Swapping side chains in a minibinder against Concanavalin-Br

Our target is Concanavalin-Br, from Canavalia brasiliensis.

Target sequence: ADTIVAVELDTYPNTDIGDPSYPHIGIDIKSVRSKKTAKWNMQNGKVGTAHIIYNSVGKRLSAVVSYPNGDSATVSYDVDLDNVLPEWVRVGLSASTGLYKETNTILSWSFTSKLKSNSTHETNALHFMFNQFSKDQKDLILQGDATTGTEGNLRLTRVSSNGSPQGSSVGRALFYAPVHIWESSAVVASFEATFTFLIKSPDSHPADGIAFFISNIDSSIPSGSTGRLLGLFPDAN

Starting binder: ELIITLKLEPNRLTLIFQTKNSPIAFTYETYDGKPYTEKEKKRVLKKLEKIKKEILDFIEKQSQ

A model of the two together, with the target as the first chain:
């Protein structure tokens, strides 16, 4: 089974798995049942921004999701990721639809990970930035229904030729290079991710959401993980 | 088109992959701005060369 740490932008609440009864952002540690949530006033058809940060000194995973009009939601959870994640991971974006649907379009994505090593007295860092996505984006591993290139965007879930989002879809994009997310000799380990997204739906109840996730390097979409499972978890436990 | 750049500064060695609009950078940098010694530089360059090979191998697989 995959090890998943995720920040979810959950557009369709599933109260039977512990979700609040409104759209929310959440921090998921190895379970779709979020450890911490915050109310999120999702704006249909507007471009939003998600910003995620963590460092090993504070041991606090934080996310802010915001829109240009100043609306924002913030969630934080204290967790020592050294005790949760393998030393080497991949990072990705995931989304799903179910009975109800939405577009899950990514317009940009950047990521920085740093390790400050005491043994070598140096910092090593990985940084990537996608300001647009090409049709042949060789540094991404695309899974499920995810595609790149249409209007320069990354579409995580299926959209028909006339622009209509489709249900029962799941897709993920992982940055190809493994990330050294922690090391026992490191004084400080940190990462920061930012992505911009467009969730749009003709439905009064769009579903299901987008997540930034960190996983084991060989992670794949769990069977049956459309809908509330966000392409990340095999079940609701 | 892929452009690969190795930027060598006394205290910072950076391997950059540039596709059209998607830069990827791997950087090693000393804490205090102290220049790397020649031995340390060789160690870091070996790490960067391994990264370069892994990325190029992956890109080649994707083209098949």
């Amino acid at each position: 089974a995959d090890t998943i740490v995720a920040v979810e932008l959950d557009t369709y609440p599933n109260t039977d798995i512990g979700d609040p009864s409104y759209p929310h952002i959440g921090i998921d540690i190895k379970s779709v049942r979020s450890k911490k949530t915050a109310k999120w006033n999702m704006q249909n058809g507007k471009v939003g921004t998600a910003h995620i940060i963590y460092n090993s000194v504070g041991k606090r995973l934080s996310a802010v999701v915001s829109y240009p009009n100043g609306d924002s939601a913030t969630v934080s959870y204290d967790v020592d990721l050294d005790n949760v994640l393998p030393e080497w991971v991949r990072v990705g974006l995931s989304a799903s639809t179910g009975l109800y649907k939405e577009t899950n379009t990514i317009l940009s994505w950047s990521f920085t990970s740093k390790l400050k090593s005491n043994s070598t007295h140096e910092t090593n860092a990985l940084h990537f930035m996608f300001n647009q996505f090409s049709k042949d984006q060789k540094d991404l591993i695309l899974q499920g229904d995810a595609t790149t290139g249409t209007e320069g965007n990354l579409r995580l879930t299926r959209v028909s030729s006339n622009g209509s989002p489709q249900g029962s879809s799941v897709g993920r994009a992982l940055f190809y290079a493994p990330v050294h997310i922690w090391e026992s000799s490191a004084v400080v380990a940190s990462f920061e991710a930012t992505f911009t997204f467009l969730i749009k739906s003709p439905d009064s109840h769009p579903a299901d959401g987008i997540a930034f996730f960190i996983s084991n390097i060989d992670s794949s979409i769990p069977s049956g993980s459309t809908g509330r499972l966000l392409g990340l978890f095999p079940d609701a436990n | 088109e892929l452009i690969i750049t190795l930027k060598l500064e006394p205290n910072r060695l950076t391997l950059i992959f540039q596709t059209k609009n998607s830069p990827i950078a791997f950087t090693y940098e000393t804490y205090d701005g102290k220049p790397y010694t020649e031995k340390e530089k060789k160690r870091v360059l070996k790490k960067l060369e391994k990264i370069k090979k892994e990325i190029l191998d992956f890109i080649e697989k994707q083209s098949q």

Every structure and binding effect here comes from computation, and none has been measured.

We begin with E29Y, on the binder's third strand, and predicted affinity hardly moves. Tyrosine adds packing against the target's Thr123 and keeps the backbone hydrogen bond that glutamate makes there. That bond needs no particular side chain, which may explain the indifference. The starting design remains our incumbent, the best so far and the basis for the next swap.

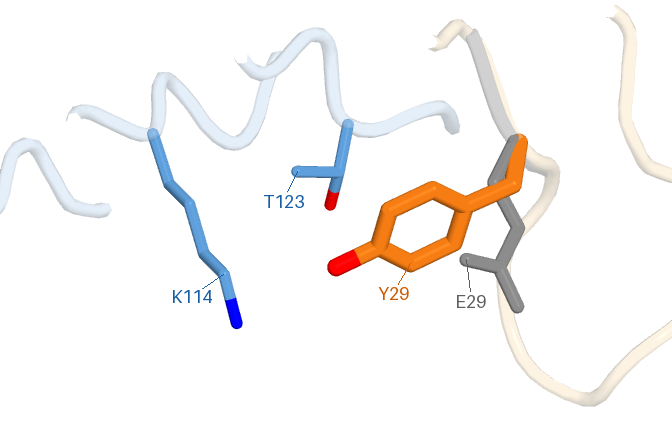
E29Y beside target Lys114 and Thr123, with the old side chain gray, the new one orange and target residues blue. Only one of the repeated predictions is pictured each time, with dashes for its possible hydrogen bonds; some don't hold up in repeat predictions, and the text doesn't count them.

On the binder's helix, F58H leaves predicted affinity about level. Phenylalanine rests against the target's Ile141 and Tyr176. Histidine keeps Tyr176, loses Ile141 and hydrogen bonds to the target backbone at Lys138, so a polar contact may be making up for lost packing. The incumbent stays.

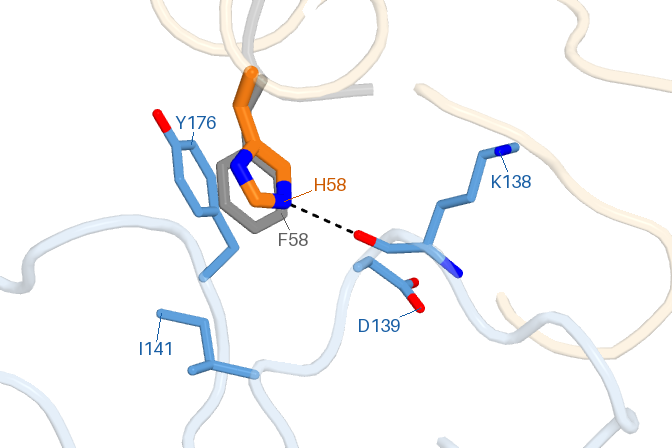
F58H with target Lys138, Asp139, Ile141 and Tyr176.

Y28F/Y31T/F58Y also makes no real difference to predicted affinity, and is set aside. Binder residue 28 meets the target's Asn124 with or without its hydroxyl. In the binder's loop, Thr31 loses tyrosine's hydrogen bond to target Ser117 but preserves the surrounding packing, while the ring at 58 moves to target Ala177 and Pro178.

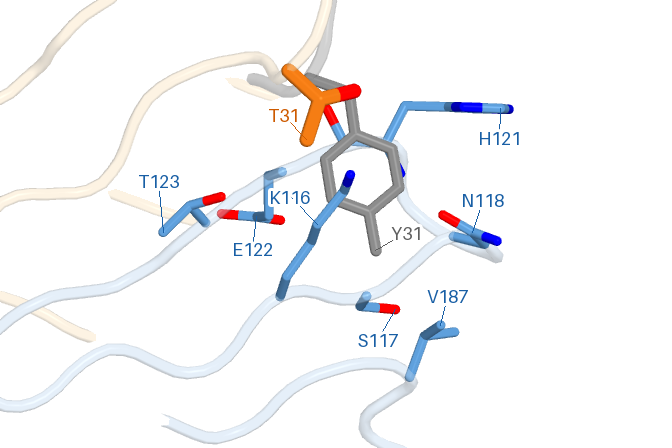
Y31T among target Lys116, Ser117, His121 and Glu122.

With I24T/F26V/F58D, predicted affinity is lower. On the binder's strand, Thr24 keeps target Phe175 but loses Asp139, and Val26 only grazes target Leu126, where phenylalanine packs. Binder Asp58 trades aromatic packing for a salt bridge to target Arg90. Shrinking three hydrophobic side chains plausibly leaves too little buried, though we cannot separate their effects.

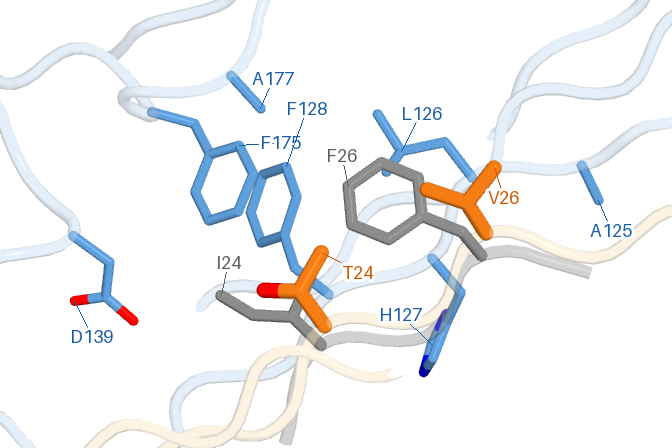
I24T and F26V near target Leu126, Asp139 and Phe175.

Next comes S22R/I24N/I55H, and predicted affinity is higher. The strand slides, so binder Ala25 pairs with target Met129 instead of His127. Binder Arg22 gives up serine's contacts with target Phe130 and Gln137. Binder Asn24 leaves target Asp139 and Phe175 to lie against Phe130 and hydrogen bond to the backbone of Asn131 and Gln132. On the helix, His55 adds a hydrogen bond to the existing packing with target Tyr176. Any of these could contribute, and all three swaps enter the new incumbent.

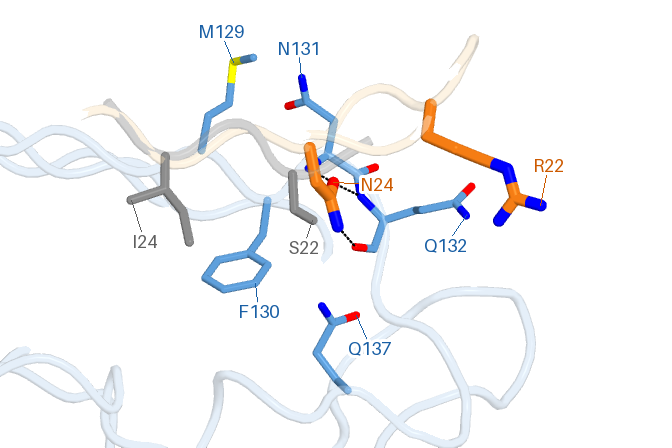
I24N and S22R near target Phe130, Asn131 and Gln132, with the old binder laid onto the new pose.

N24S/Y31Q/R43Y sends predicted affinity far lower. The pose shifts again, and binder Ser24 sits by target Phe128 and Phe175 without asparagine's hydrogen bonds. Binder residue 31 moves from target Thr123 to the area around His121. On the helix, Tyr43 has no stable partner, whereas arginine forms a salt bridge with target Glu122. Losing that charge pair may be part of the cost.

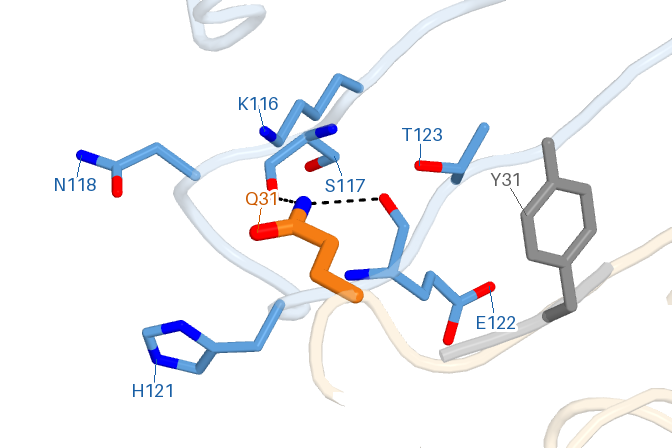
Y31Q near target Lys116, His121 and Thr123, with the old binder superimposed on the new pose.

For T27L/Y28F/Y31K, predicted affinity is again much lower. In the incumbent, these positions meet the target's His127, Leu126 and Thr123, respectively. The new binder cannot be placed with any confidence, so we have no reliable contacts to explain the drop.

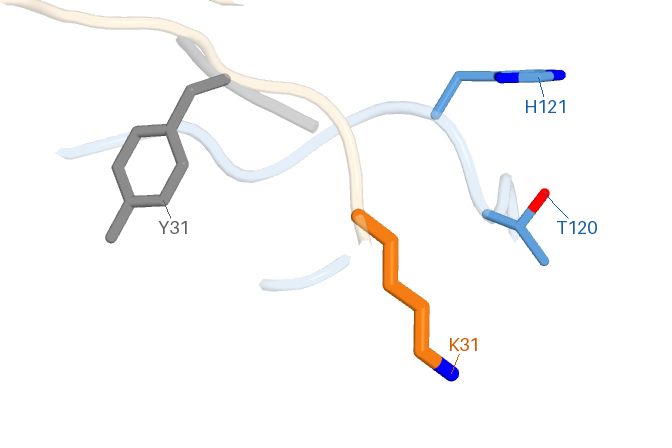
Y31K near target Thr120 and His121, with the old binder overlaid on the new pose.

P23R/Y31L/D32S gives roughly unchanged predicted affinity. In a shifted pose, binder Arg23 pairs with the backbone of target Met129, replacing proline's contacts at Asn131 and Gln132, and binder Leu31 settles by target His121 rather than Thr123. Serine at 32 removes a negative charge near target Glu122, but binder Asn24 loses its hydrogen bonds. Gains and losses may cancel, and we keep the incumbent.

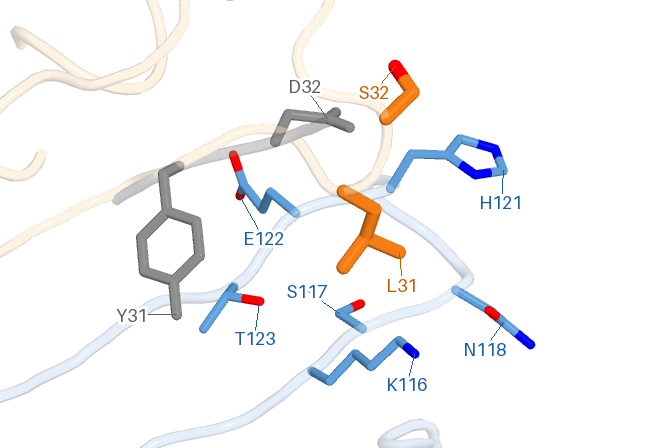
Y31L and D32S near target Lys116, His121 and Glu122, with the old binder laid onto the new pose.

Now take N24I alone, for which predicted affinity is slightly higher. Isoleucine gives up asparagine's bonds to the target backbone and returns to target Asp139 and Phe175 as the pose shifts. A branched hydrocarbon against an aromatic ring seems to serve a little better than the polar arrangement. This becomes the incumbent, carrying S22R/I55H relative to the start.

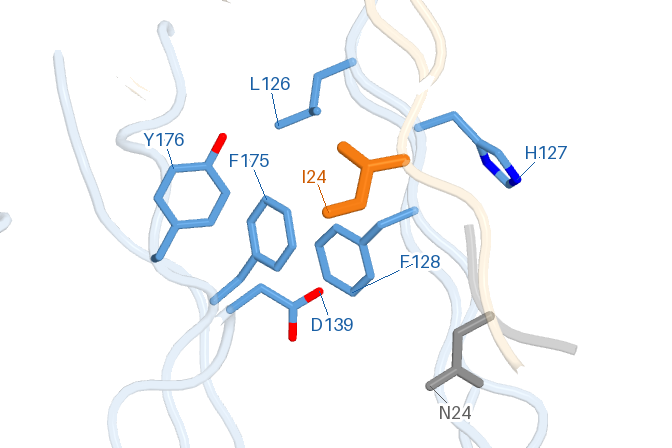
N24I near target Phe128, Asp139 and Phe175, with the old binder superimposed on the new pose.

Predicted affinity is far lower with N21H/I24H/F58V. Binder His21 keeps asparagine's partners, target Asn131 and Gln132. Binder His24 actually adds contacts, reaching target Phe128 and Phe130 and hydrogen bonding to Asp139, while valine at 58 loses target Ile141. Burying a polar ring or thinning the helix's packing may cost more than the extra contacts return.

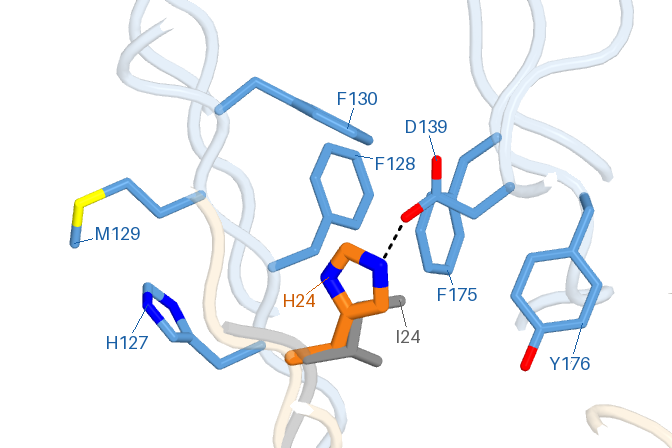
I24H among target Phe128, Phe130, Asp139 and Phe175.

I24Q/Y28N/F58Y likewise comes out much lower in predicted affinity. Binder Gln24 puts an amide against target Phe128 and Phe175, with no hydrogen bond across the interface to repay the likely cost of shedding water. Binder Asn28 replaces ring packing with hydrogen bonds to target Glu122 and Asn124, and tyrosine at 58 loses target Ile141. The blame may be shared.

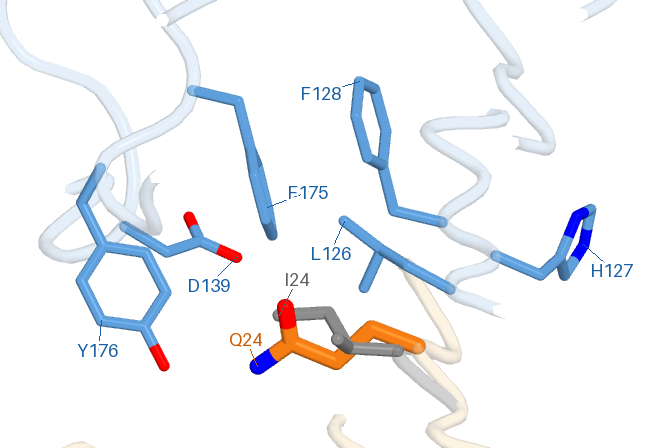
I24Q with target Phe128, Asp139 and Phe175.

The single swap H55K holds predicted affinity about steady. Lysine still leans on the target's Tyr176, but exchanges histidine's hydrogen bond there for a salt bridge to target Asp139. Elsewhere, binder Asn21 loses contacts. The trade appears even, and histidine stays.

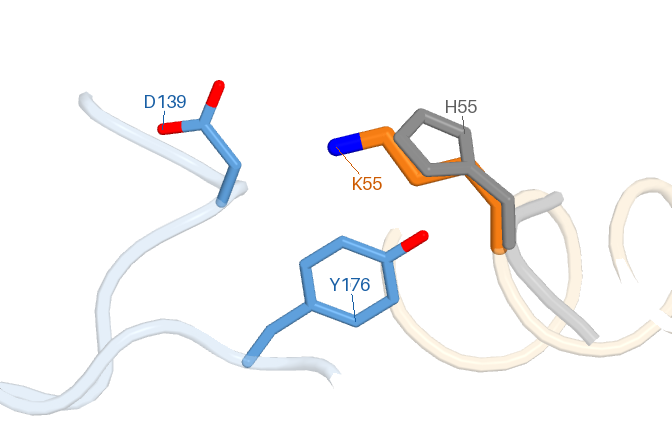
H55K beside target Asp139 and Tyr176.

With R22S/P23R/Y31L, predicted affinity is higher. Binder Ser22 stays against target Phe130 but lacks arginine's salt bridge to Asp139. Binder Arg23 keeps the backbone pairing with target Met129. Leucine at 31 keeps the packing against target Lys116, His121 and Glu122, without tyrosine's bond to Ser117. These contacts do not explain the gain. Removing proline may favor a regular strand, although P23R and Y31L bring no net gain in the earlier design with Asn24 in the binder. All three swaps pass into the incumbent.

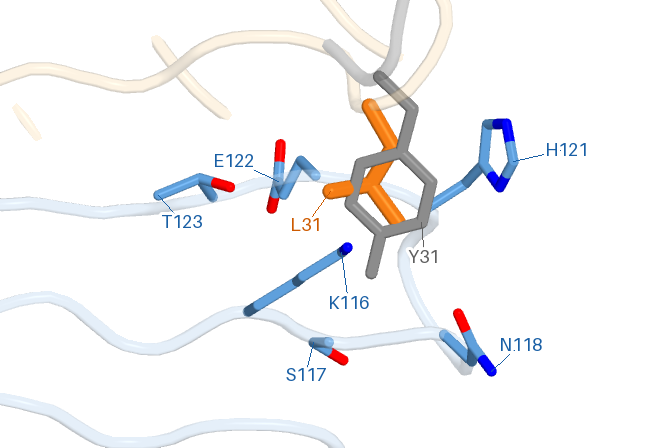
Y31L among target Lys116, Ser117, His121 and Glu122.

A25E/F26Y/Q62N has little effect on predicted affinity. Binder Glu25 adds packing to its backbone bond with target His127, and the ring at 26 stays on target Leu126. The shorter Asn62, near the end of the binder's helix, loses the bond to target Leu140 and scarcely reaches Lys138, perhaps offsetting the added packing. None is kept.

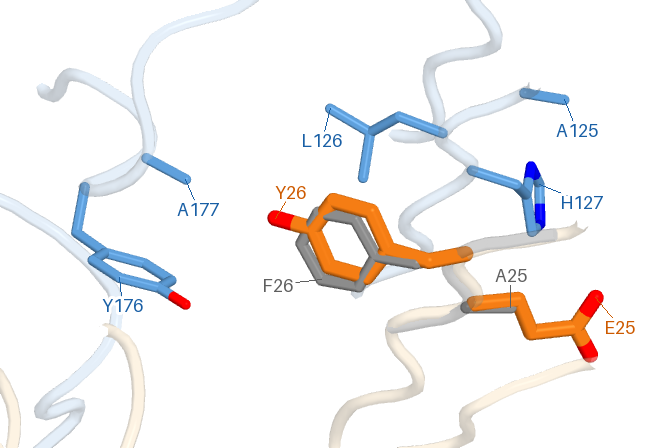
F26Y and A25E near target Leu126, His127 and Tyr176.

F26M/Y28N/I59Q yields lower predicted affinity. Binder residues 26 and 59 keep their respective target partners, Leu126 and Lys138, but asparagine at 28 only brushes target Asn124, where tyrosine packs. Removing two broad aromatic faces from the strand is a plausible cause.

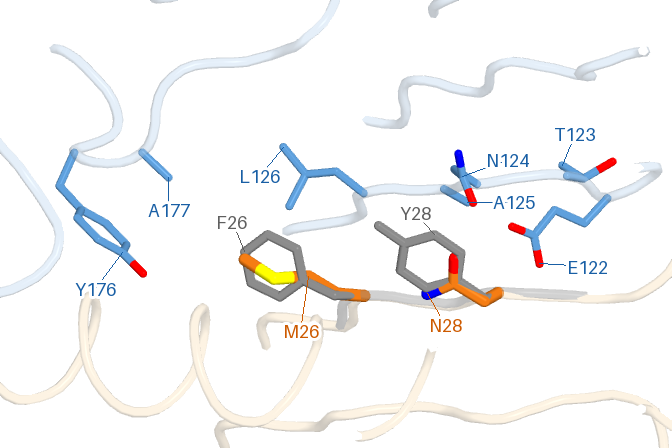
F26M and Y28N near target Glu122, Asn124 and Leu126.

On its own, F26Y leaves predicted affinity essentially where it is. Either ring lies against the target's Leu126, suggesting that the hydroxyl is accommodated but adds little. The incumbent keeps phenylalanine.

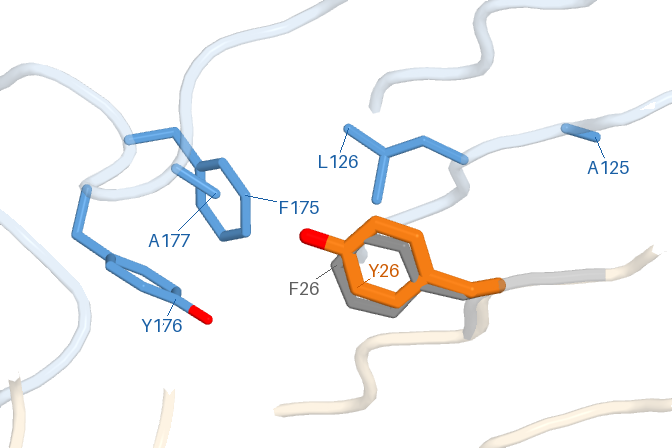
F26Y with target Leu126, Phe175 and Tyr176.

Under S22L/I24M/F58Q, predicted affinity is far lower. The binder adopts a different pose. Its residue 22 leaves target Phe130 for Leu126 and Phe175, its residue 24 leaves target Asp139 and Phe175 for Leu126, and its residue 58 leaves target Ile141 and Tyr176 for Pro178. Hydrophobic character on the strand apparently does not by itself secure the fit.

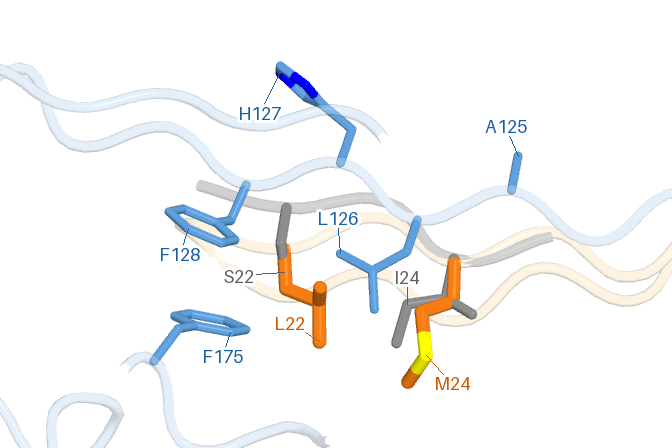
S22L and I24M near target Leu126 and Phe175, with the old binder overlaid on the new pose.

T27W/T30Y/L31Q roughly ties the incumbent in predicted affinity and is not adopted. Binder Trp27 retains threonine's backbone bond and spreads over target Ala125, Leu126 and His127. Binder Tyr30 turns a glancing contact into packing along target Thr120 to Glu122, while glutamine at 31 abandons leucine's site for target Thr123. The larger rings may simply compensate for that departure.

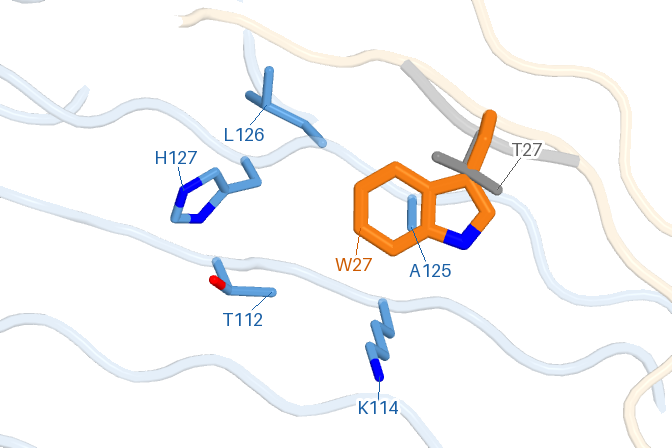
T27W beside target Ala125, Leu126 and His127.

For I24Q/T27N/S63W, we find much lower predicted affinity. Binder Gln24 again meets target Phe128 and Phe175, this time with a hydrogen bond to Asp139. Binder Asn27 preserves the backbone pairing with target Ala125, and tryptophan at 63 replaces serine's hydrogen bond to target Lys138 with packing. Losing isoleucine is a recurring suspect, though this design does not isolate it.

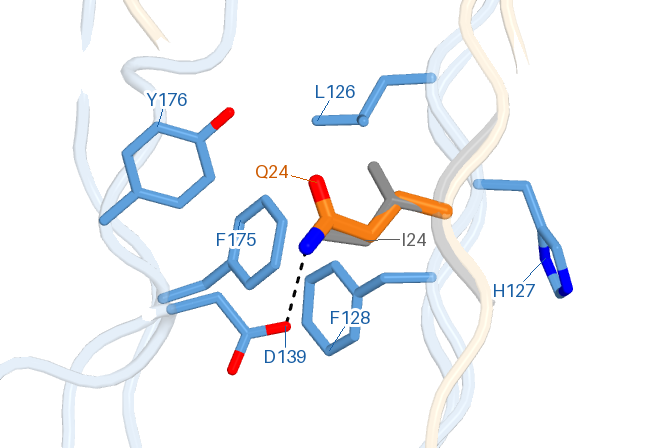
I24Q near target Phe128, Asp139 and Phe175.

The best design overall is therefore the one produced by R22S/P23R/Y31L. It differs from the start by P23R/Y31L/I55H, its predicted affinity is far higher, and its interface is modelled with confidence.

Final binder: ELIITLKLEPNRLTLIFQTKNSRIAFTYETLDGKPYTEKEKKRVLKKLEKIKKEHLDFIEKQSQ

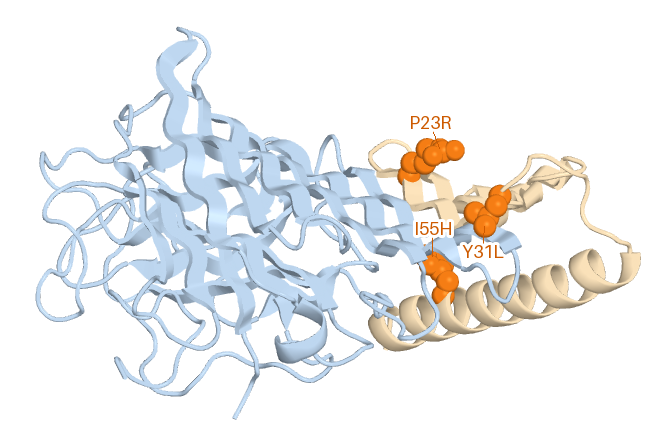
The final complex, with the target pale blue, the binder pale orange and side chains that differ from the start as orange spheres.

So what does this target want? The predictions favor a binder strand whose backbone pairs, at positions 21, 23, 25, 27 and 29, with the target's Asn131, Met129, His127, Ala125 and Thr123. Several of these positions accept quite different side chains. Between them, the favored residues are isoleucine at 24 against target Asp139 and Phe175, and aromatic rings at 26 and 28 against target Leu126 and Asn124. Serine at 22, arginine at 23 and leucine at 31 are favored as a group, with the leucine tucked against target Lys116, His121 and Glu122.

On the binder's helix, the predictions favor histidine or lysine at 55, combining packing against target Tyr176 with a polar bond, and a ring at 58. The best design also retains arginine at 43 for target Glu122, and small or flexible polar residues at 62 and 63 near target Lys138.

The clearest thing to avoid is disturbing binder Ile24. Asparagine comes close in a shifted pose, but every design with another replacement has lower predicted affinity, always with other swaps alongside. Stripping the strand's aromatic rings looks risky too, and in these predictions an extra hydrogen bond is no dependable substitute for a side chain that fits.